# A helical minibinder for falcon phospholipase A2

Target, phospholipase A2 from Falconidae: MDKGFSSLSYFNKSLSPAYGSLWELHKMITKTTGKNALLHYSSYGCYCGLGGRGQPKDATDRCCQLHDTCYNSLQSYRCNAKMQGYHYGWRSGSPSCREGSWCAQLSCECDRSLALCLRRSIGSYSKRYCFYPKLWCR

Starting binder: DEDREELEEELDELKEDIREIREVIKEIPEKPKKLKGKGPDEEEIIVRLKNALRILYELLRILQEMLEELEEKLEQ

All structures and binding outcomes here are computed from models of the complex, not measured.

## Along the binder's second helix

Carrying Glu2 to Pro, Glu44 to Arg and Glu69 to Val, the binder forms a stronger predicted interaction than the starting design. Glu69 lay against target Leu15 and hydrogen-bonded to the backbone of target Ser16. Valine gives up that bond but nestles among target Tyr10, Phe11, Ser14 and Leu15, a largely nonpolar patch that plausibly suits it. Arg44 rests on target Trp136, as the glutamate did, and position 2 has no lasting contact. No single swap can be credited. All three carry forward, and this variant becomes the template, the basis for further swaps.

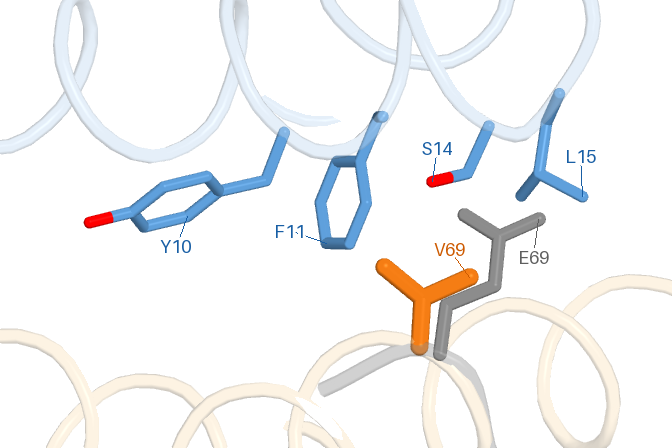
Glu69 to Val beside target Tyr10, Phe11, Ser14 and Leu15, with the old binder laid onto the new pose; the old side chain is gray, the new one orange and target residues blue. Here and below, any dashes link polar atoms that lie close in one sampled model; the text counts only contacts that most of the models share.

If the template is edited by Glu6 to Lys, Arg48 to Gln, Leu63 to Ala and Leu70 to Asp, it is predicted to bind far less strongly, and cannot be placed reliably on the target. In the template, Arg48 hydrogen-bonds to the backbone of target Arg128 and lies against target Pro133 and Trp136, while Leu63 and Leu70 cover target Leu38 and Phe11 respectively. Shortening the first two and charging the third could each be costly.

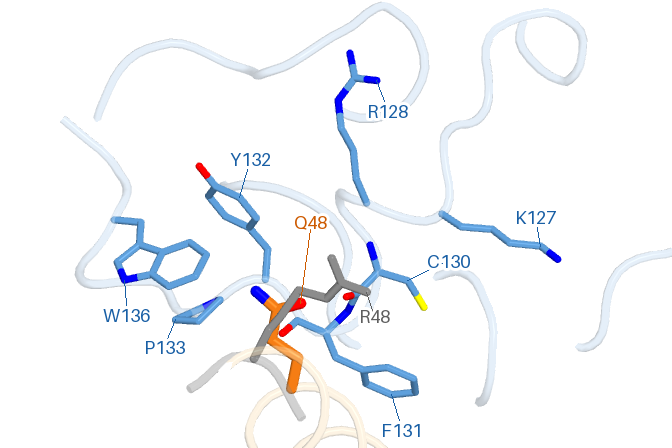
Arg48 to Gln near target Arg128, Pro133 and Trp136, with the variant laid onto the template's pose.

Leu7 to Trp, Ala52 to Val, Met66 to Val and Val69 to Thr, compared with the template, produce much looser predicted binding, with no dependable placement. Valine probably lacks the reach of Met66, which spans target Phe11, Leu15 and Trp23, and Thr69 brings a hydroxyl to the same greasy surface. The other swaps add bulk beside target Tyr10 and Phe131.

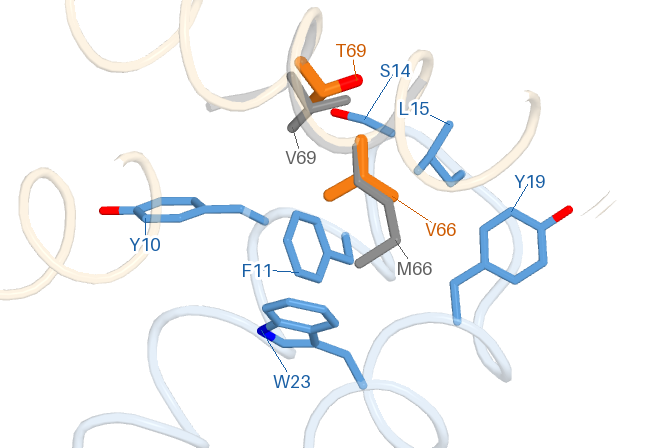
Val69 to Thr and Met66 to Val near target Phe11, Leu15 and Trp23, with the variant laid onto the template's pose.

Given Arg48 to His, Leu59 to Val and Met66 to Val, the model expects diminished binding. His48 keeps the arginine's packing partners and moves its backbone hydrogen bond from target Arg128 to Cys130. Val59 only grazes target Leu38, and Val66 loses target Trp23, so the shortened hydrophobic side chains are the likelier cause.

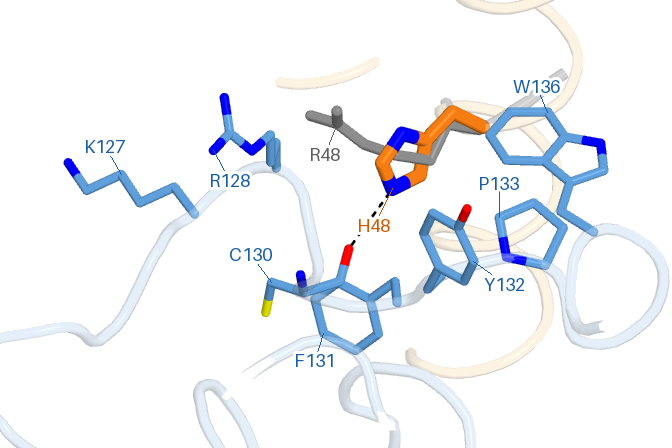
Arg48 to His beside target Arg128, Cys130, Pro133 and Trp136.

## Around target Trp23 and Asn36

As for Glu10 to Ile, Glu20 to Asp and Ile55 to Leu, the binder ends up binding far worse in the prediction. Glu10 had hydrogen bonds to target Ser7 and Trp23 and a salt bridge to target Lys27, none of which isoleucine can make. The shorter Asp20 loses the hydrogen bond to target Asn36, and Leu55 keeps target Phe131 but leaves Ser43. The losses may add up.

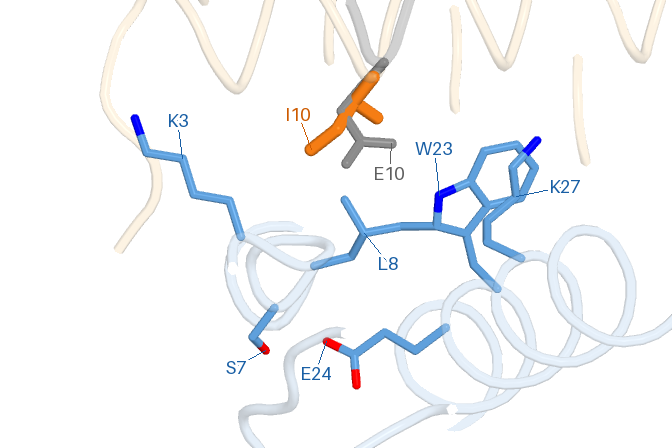
Glu10 to Ile near target Ser7, Trp23, Glu24 and Lys27.

Carrying Glu10 to Ser, Asp17 to Asn, Met66 to Gln and Lys73 to Leu, the binder forms a far weaker predicted interaction than the template, and its position is uncertain. Serine cannot replace the salt bridge to target Lys27, and glutamine puts a polar amide where methionine met target Phe11, Leu15 and Trp23. Either could matter, though the changes beside target His26 (position 17) and Tyr10 (position 73) cannot be separated from them.

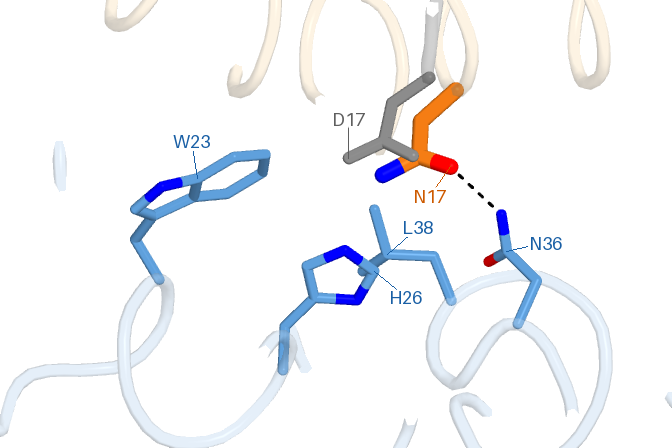
Asp17 to Asn near target Trp23, His26, Asn36 and Leu38.

With Asp17 to Asn, Arg22 to Glu, Met66 to Leu and Lys73 to Glu, the binder should bind about as strongly as the template, which stays unchanged. Asn17 preserves the hydrogen bonds to target His26 and Asn36, so a charge seems unnecessary there. Leu66 keeps methionine's partners and adds target Tyr19, suggesting that a sufficiently long hydrophobe will serve. Glu73 still leans on target Tyr10, and position 22 stays clear of the target.

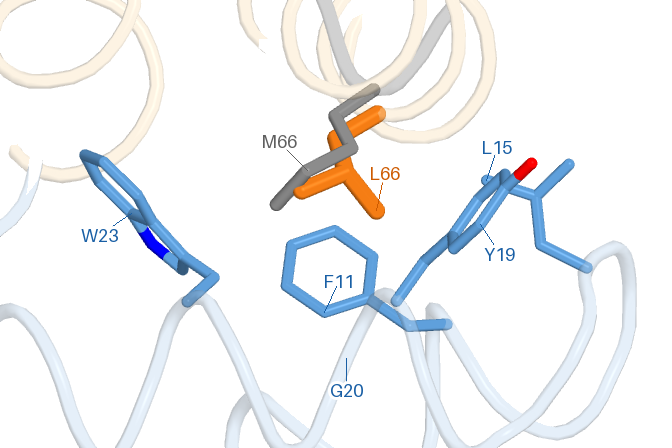
Met66 to Leu among target Phe11, Leu15, Tyr19 and Trp23.

Glu6 to Tyr, Asp17 to Asn, Asn51 to Thr and Val69 to Glu produce predicted binding roughly equivalent to the template's. Tyr6 only skims the target, and Asn17 again keeps its hydrogen bonds. Thr51 stays on target Pro133 but loses the backbone bond to target Phe131. Glu69 trades valine's broader packing for its old bond to target Ser16, which cautions against crediting Val69 alone for the earlier gain.

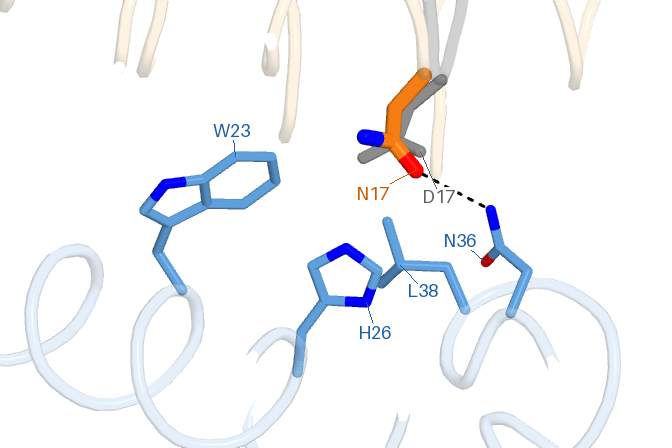
Asp17 to Asn beside target Trp23, His26, Asn36 and Leu38.

## From target Phe131 to Leu38

Given Glu9 to Asp, Arg48 to Asn and Leu56 to Phe, the model expects greatly diminished binding and finds no convincing arrangement. Glu9 was peripheral. Asparagine may be too small to reproduce the packing of Arg48 on target Pro133 and Trp136, while Phe56 could crowd target Phe131, where leucine fitted.

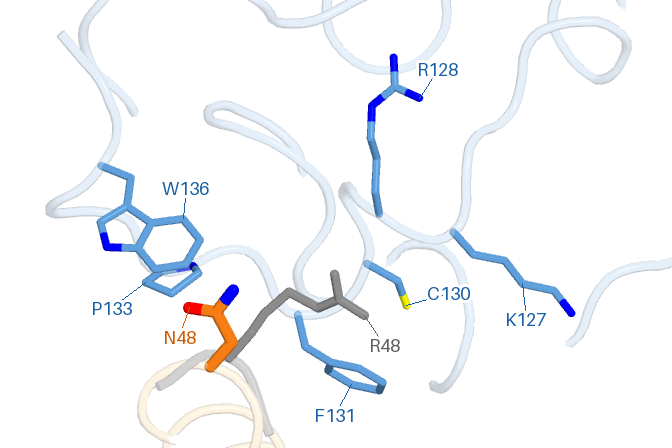
Arg48 to Asn near target Arg128, Pro133 and Trp136, with the variant laid onto the template's pose.

As for Asp17 to Asn, Asn51 to His, Ile55 to Val and Ile62 to Phe, the binder ends up with better predicted binding. Ile62 touched only target Tyr19, whereas the phenylalanine ring also reaches target Leu22 and Trp23. His51 trades a backbone bond to target Phe131 for a hydrogen bond to target Ser43, and lies against target Phe131 and Pro133. Val55 keeps its partners and Asn17 its hydrogen bonds. The wider aromatic contact is a plausible source of the gain, though it is not isolated. All four swaps enter the new template.

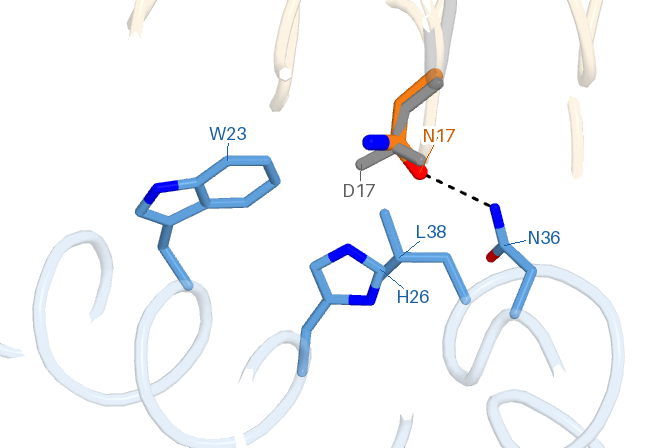
Asp17 to Asn with target Trp23, His26, Asn36 and Leu38.

Carrying Asp3 to Tyr, Glu9 to Arg and Leu59 to Val, the binder forms a weaker modelled interaction than the new template. Tyr3 merely brushes target Phe11, and position 9 stays free. Leu59 covered target Leu38 and Ser42, but valine reaches only Leu38, again suggesting that it is too short here.

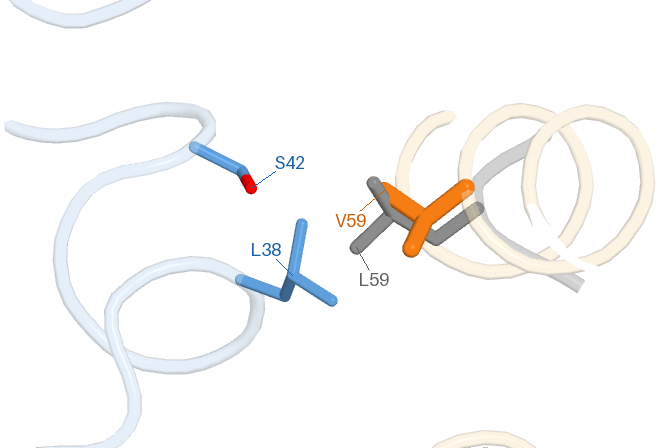
Leu59 to Val beside target Leu38 and Ser42.

## The two ends of the interface

If the template is edited by Asp3 to Tyr, Glu6 to Phe and Leu14 to Val, it is expected to bind about as strongly. Tyr3 hardly meets the target, Phe6 picks up target Leu8, and Val14 keeps leucine's contact with target Trp23. Aromatic rings at this edge bring no evident net benefit. The tolerance of Tyr3 also points toward Val59 in the previous loss.

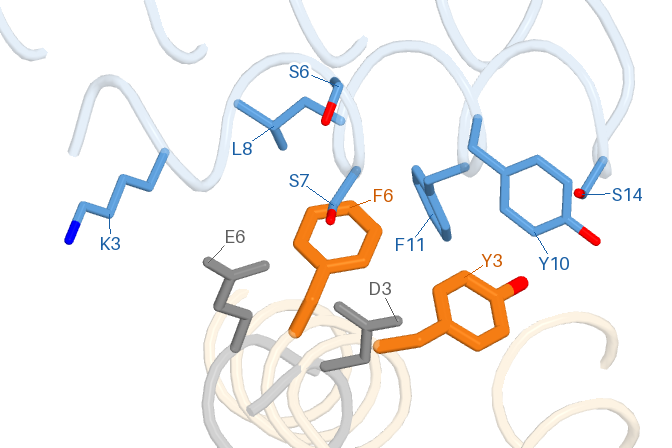
Glu6 to Phe and Asp3 to Tyr near target Ser6, Leu8 and Tyr10.

Arg48 to His, His51 to Thr and Met66 to Leu, compared with the template, produce about equivalent predicted binding. Arg48 bonded to the backbone of target Lys127, Arg128 and Cys130. Histidine bonds to that of target Cys130 and Phe131 and retains target Pro133 and Trp136, apparently an adequate substitute. Thr51 keeps only target Pro133, while Leu66 adds target Leu15.

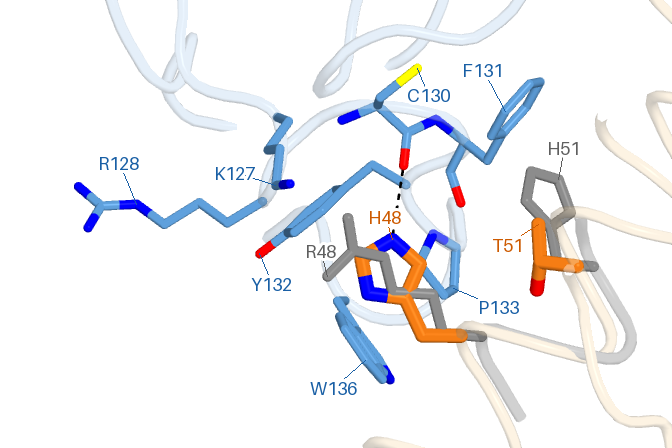
Arg48 to His and His51 to Thr beside target Cys130, Phe131, Pro133 and Trp136.

Given Leu14 to Arg, Glu20 to Lys, Ala52 to Val and Leu70 to Phe, the model expects sharply diminished binding and cannot settle on a pose. Arginine puts a charge where leucine met target Trp23, and lysine cannot accept a hydrogen bond from target Asn36 as glutamate can. Val52 and Phe70 may fit awkwardly against target Phe131 and Phe11 respectively, but the cause remains open.

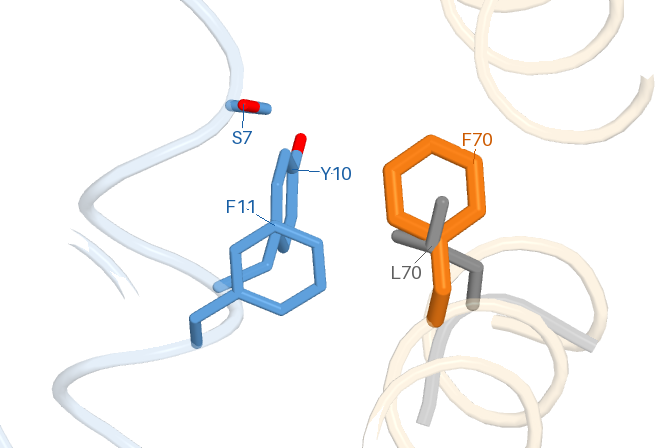
Leu70 to Phe near target Ser7, Tyr10 and Phe11, with the variant laid onto the template's pose.

As for Glu6 to Tyr, Asp12 to Ala, Arg48 to His and Leu59 to Ile, predicted binding ends up about as good as before. Tyr6 rests on target Ser7, position 12 makes no contact, and His48 repeats its backbone bonds. Ile59 keeps target Leu38 and loses Ser42, just as valine did, so the contacts do not explain why it fares better. Its greater volume may help.

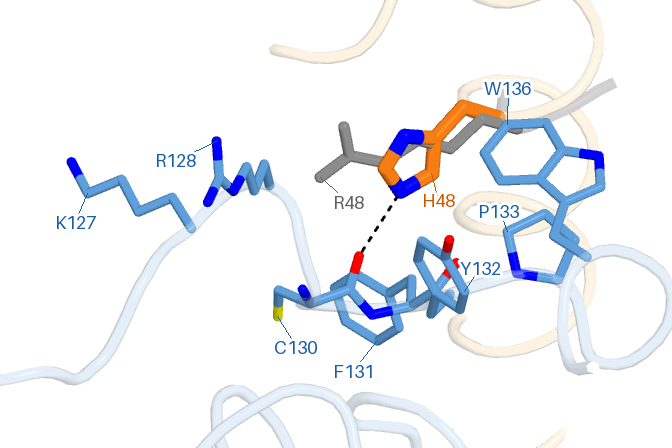
Arg48 to His beside target Cys130, Phe131, Pro133 and Trp136.

## The first helix and its neighbors

Carrying Leu7 to Ala, Glu10 to Leu and Ala52 to Lys, the binder forms a predicted interaction that roughly matches the template's. Ala7 lets go of target Tyr10. Leu10 forfeits the hydrogen bond to target Trp23 and the salt bridge to target Lys27, but lies against the tryptophan and removes a negative charge near target Glu24, which may compensate. The salt bridge thus looks dispensable. Lys52 still meets target Phe131, so size alone cannot explain the losses in variants with Val52.

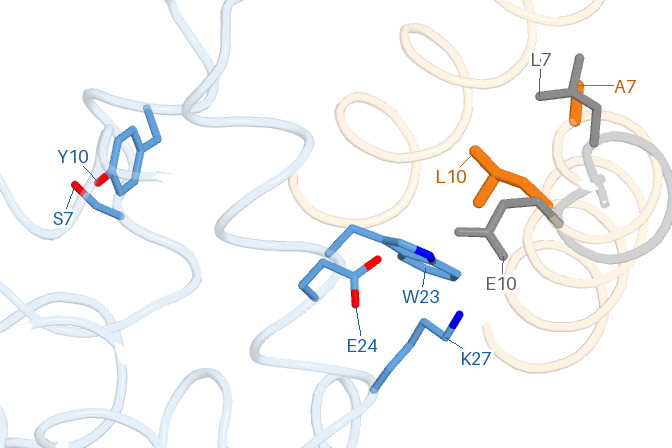
Glu10 to Leu and Leu7 to Ala near target Tyr10, Trp23, Glu24 and Lys27.

With Asp3 to Ile, Val24 to Trp and Leu59 to Gly, the binder is predicted to bind less strongly than the template. Position 3 remains out of contact. Trp24 extends valine's contact with target Leu39 to target His40 and Phe131, but Gly59 all but abandons target Leu38 and Ser42. The resulting gap, and glycine's tendency to destabilize helices, probably outweigh any gain.

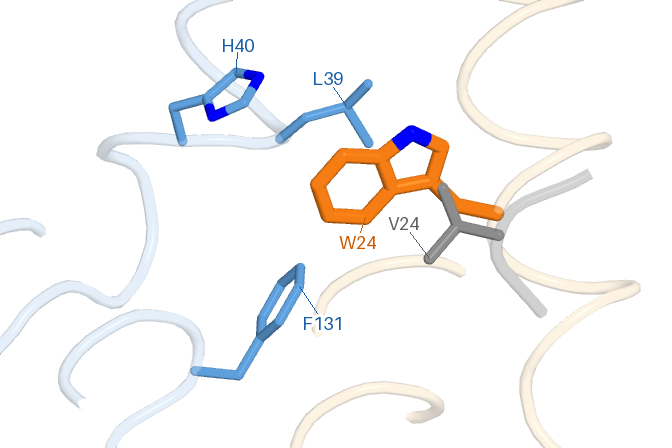
Val24 to Trp beside target Leu39, His40 and Phe131.

Glu13 to Asp, Leu14 to Lys and Leu70 to Gly produce looser predicted binding than the template's. Asp13 and Lys14 both still touch target Trp23, although lysine brings a charge to a formerly nonpolar contact. Gly70 loses target Phe11 altogether. Either change could weaken the hydrophobic cover of these rings.

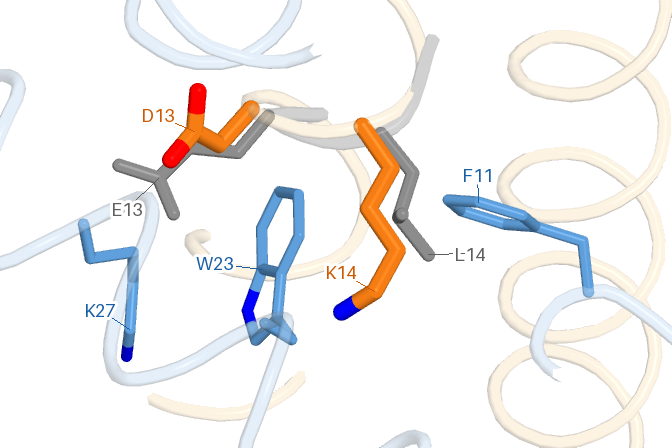
Glu13 to Asp and Leu14 to Lys near target Phe11, Trp23 and Lys27.

Given Pro29 to Lys, His51 to Thr, Leu70 to Val and Lys73 to Met, the model expects essentially unaltered binding. Position 29 lies in a loop that makes no lasting target contact. Val70 stays on target Phe11 and Met73 on target Tyr10. Thr51 again gives up target Ser43 and Phe131 without evident cost, which indirectly favors Phe62 over His51 as the source of the earlier gain.

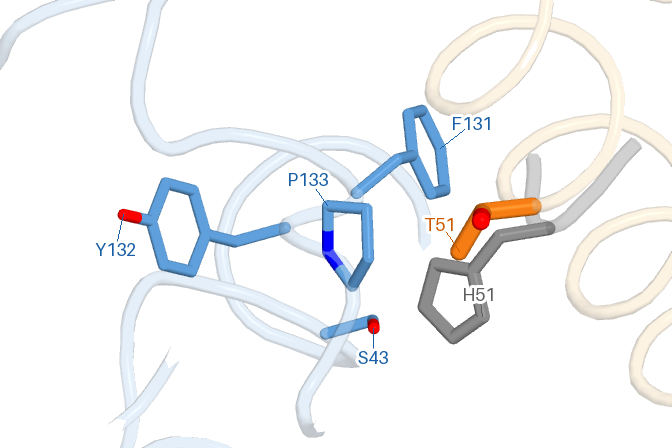
His51 to Thr beside target Ser43, Phe131 and Pro133.

## What the target wants

The best design combines Glu2 to Pro, Asp17 to Asn, Glu44 to Arg, Asn51 to His, Ile55 to Val, Ile62 to Phe and Glu69 to Val. Its interface is confidently modelled, and it is predicted to bind better than the starting design.

Final binder: DPDREELEEELDELKENIREIREVIKEIPEKPKKLKGKGPDEERIIVRLKHALRVLYELLRFLQEMLEVLEEKLEQ

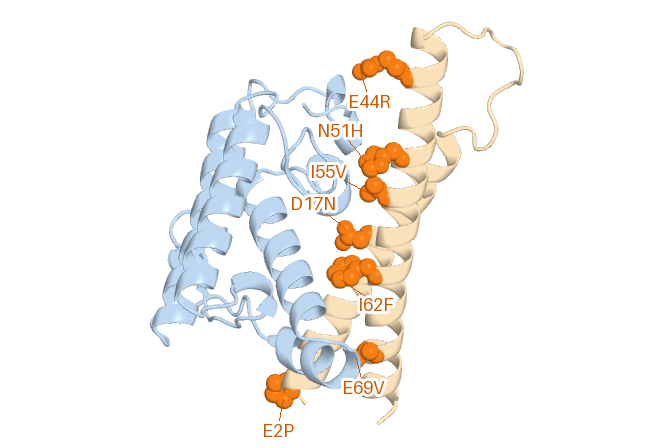
The whole final complex, with the target pale blue, the binder pale orange and side chains that differ from the start as orange spheres.

The predictions favor hydrophobic cover from the binder's second helix: leucine or isoleucine at 59 on target Leu38, phenylalanine at 62 among target Tyr19, Leu22 and Trp23, methionine or leucine at 66 between target Phe11 and Trp23, and leucine or valine at 70 on target Phe11. Leucine or valine at binder position 14 adds to the cover of target Trp23.

Among polar contacts, they favor arginine or histidine at binder position 48, bonding to the target backbone around Cys130 while lying against target Pro133 and Trp136. Asparagine or aspartate at 17 suits target His26 and Asn36, and glutamate at 20 reaches target Asn36. Binder positions 3, 6, 51 and 73 appear more permissive.

The predictions disfavor valine or glycine at binder position 59, valine or glutamine at 66, glycine, aspartate or phenylalanine at 70, a positive charge at 14, an amide at 48, valine at 52, and aspartate or lysine at 20. Because every variant combines several swaps, these preferences are inferences, firmest where they recur, as at 59 and 66.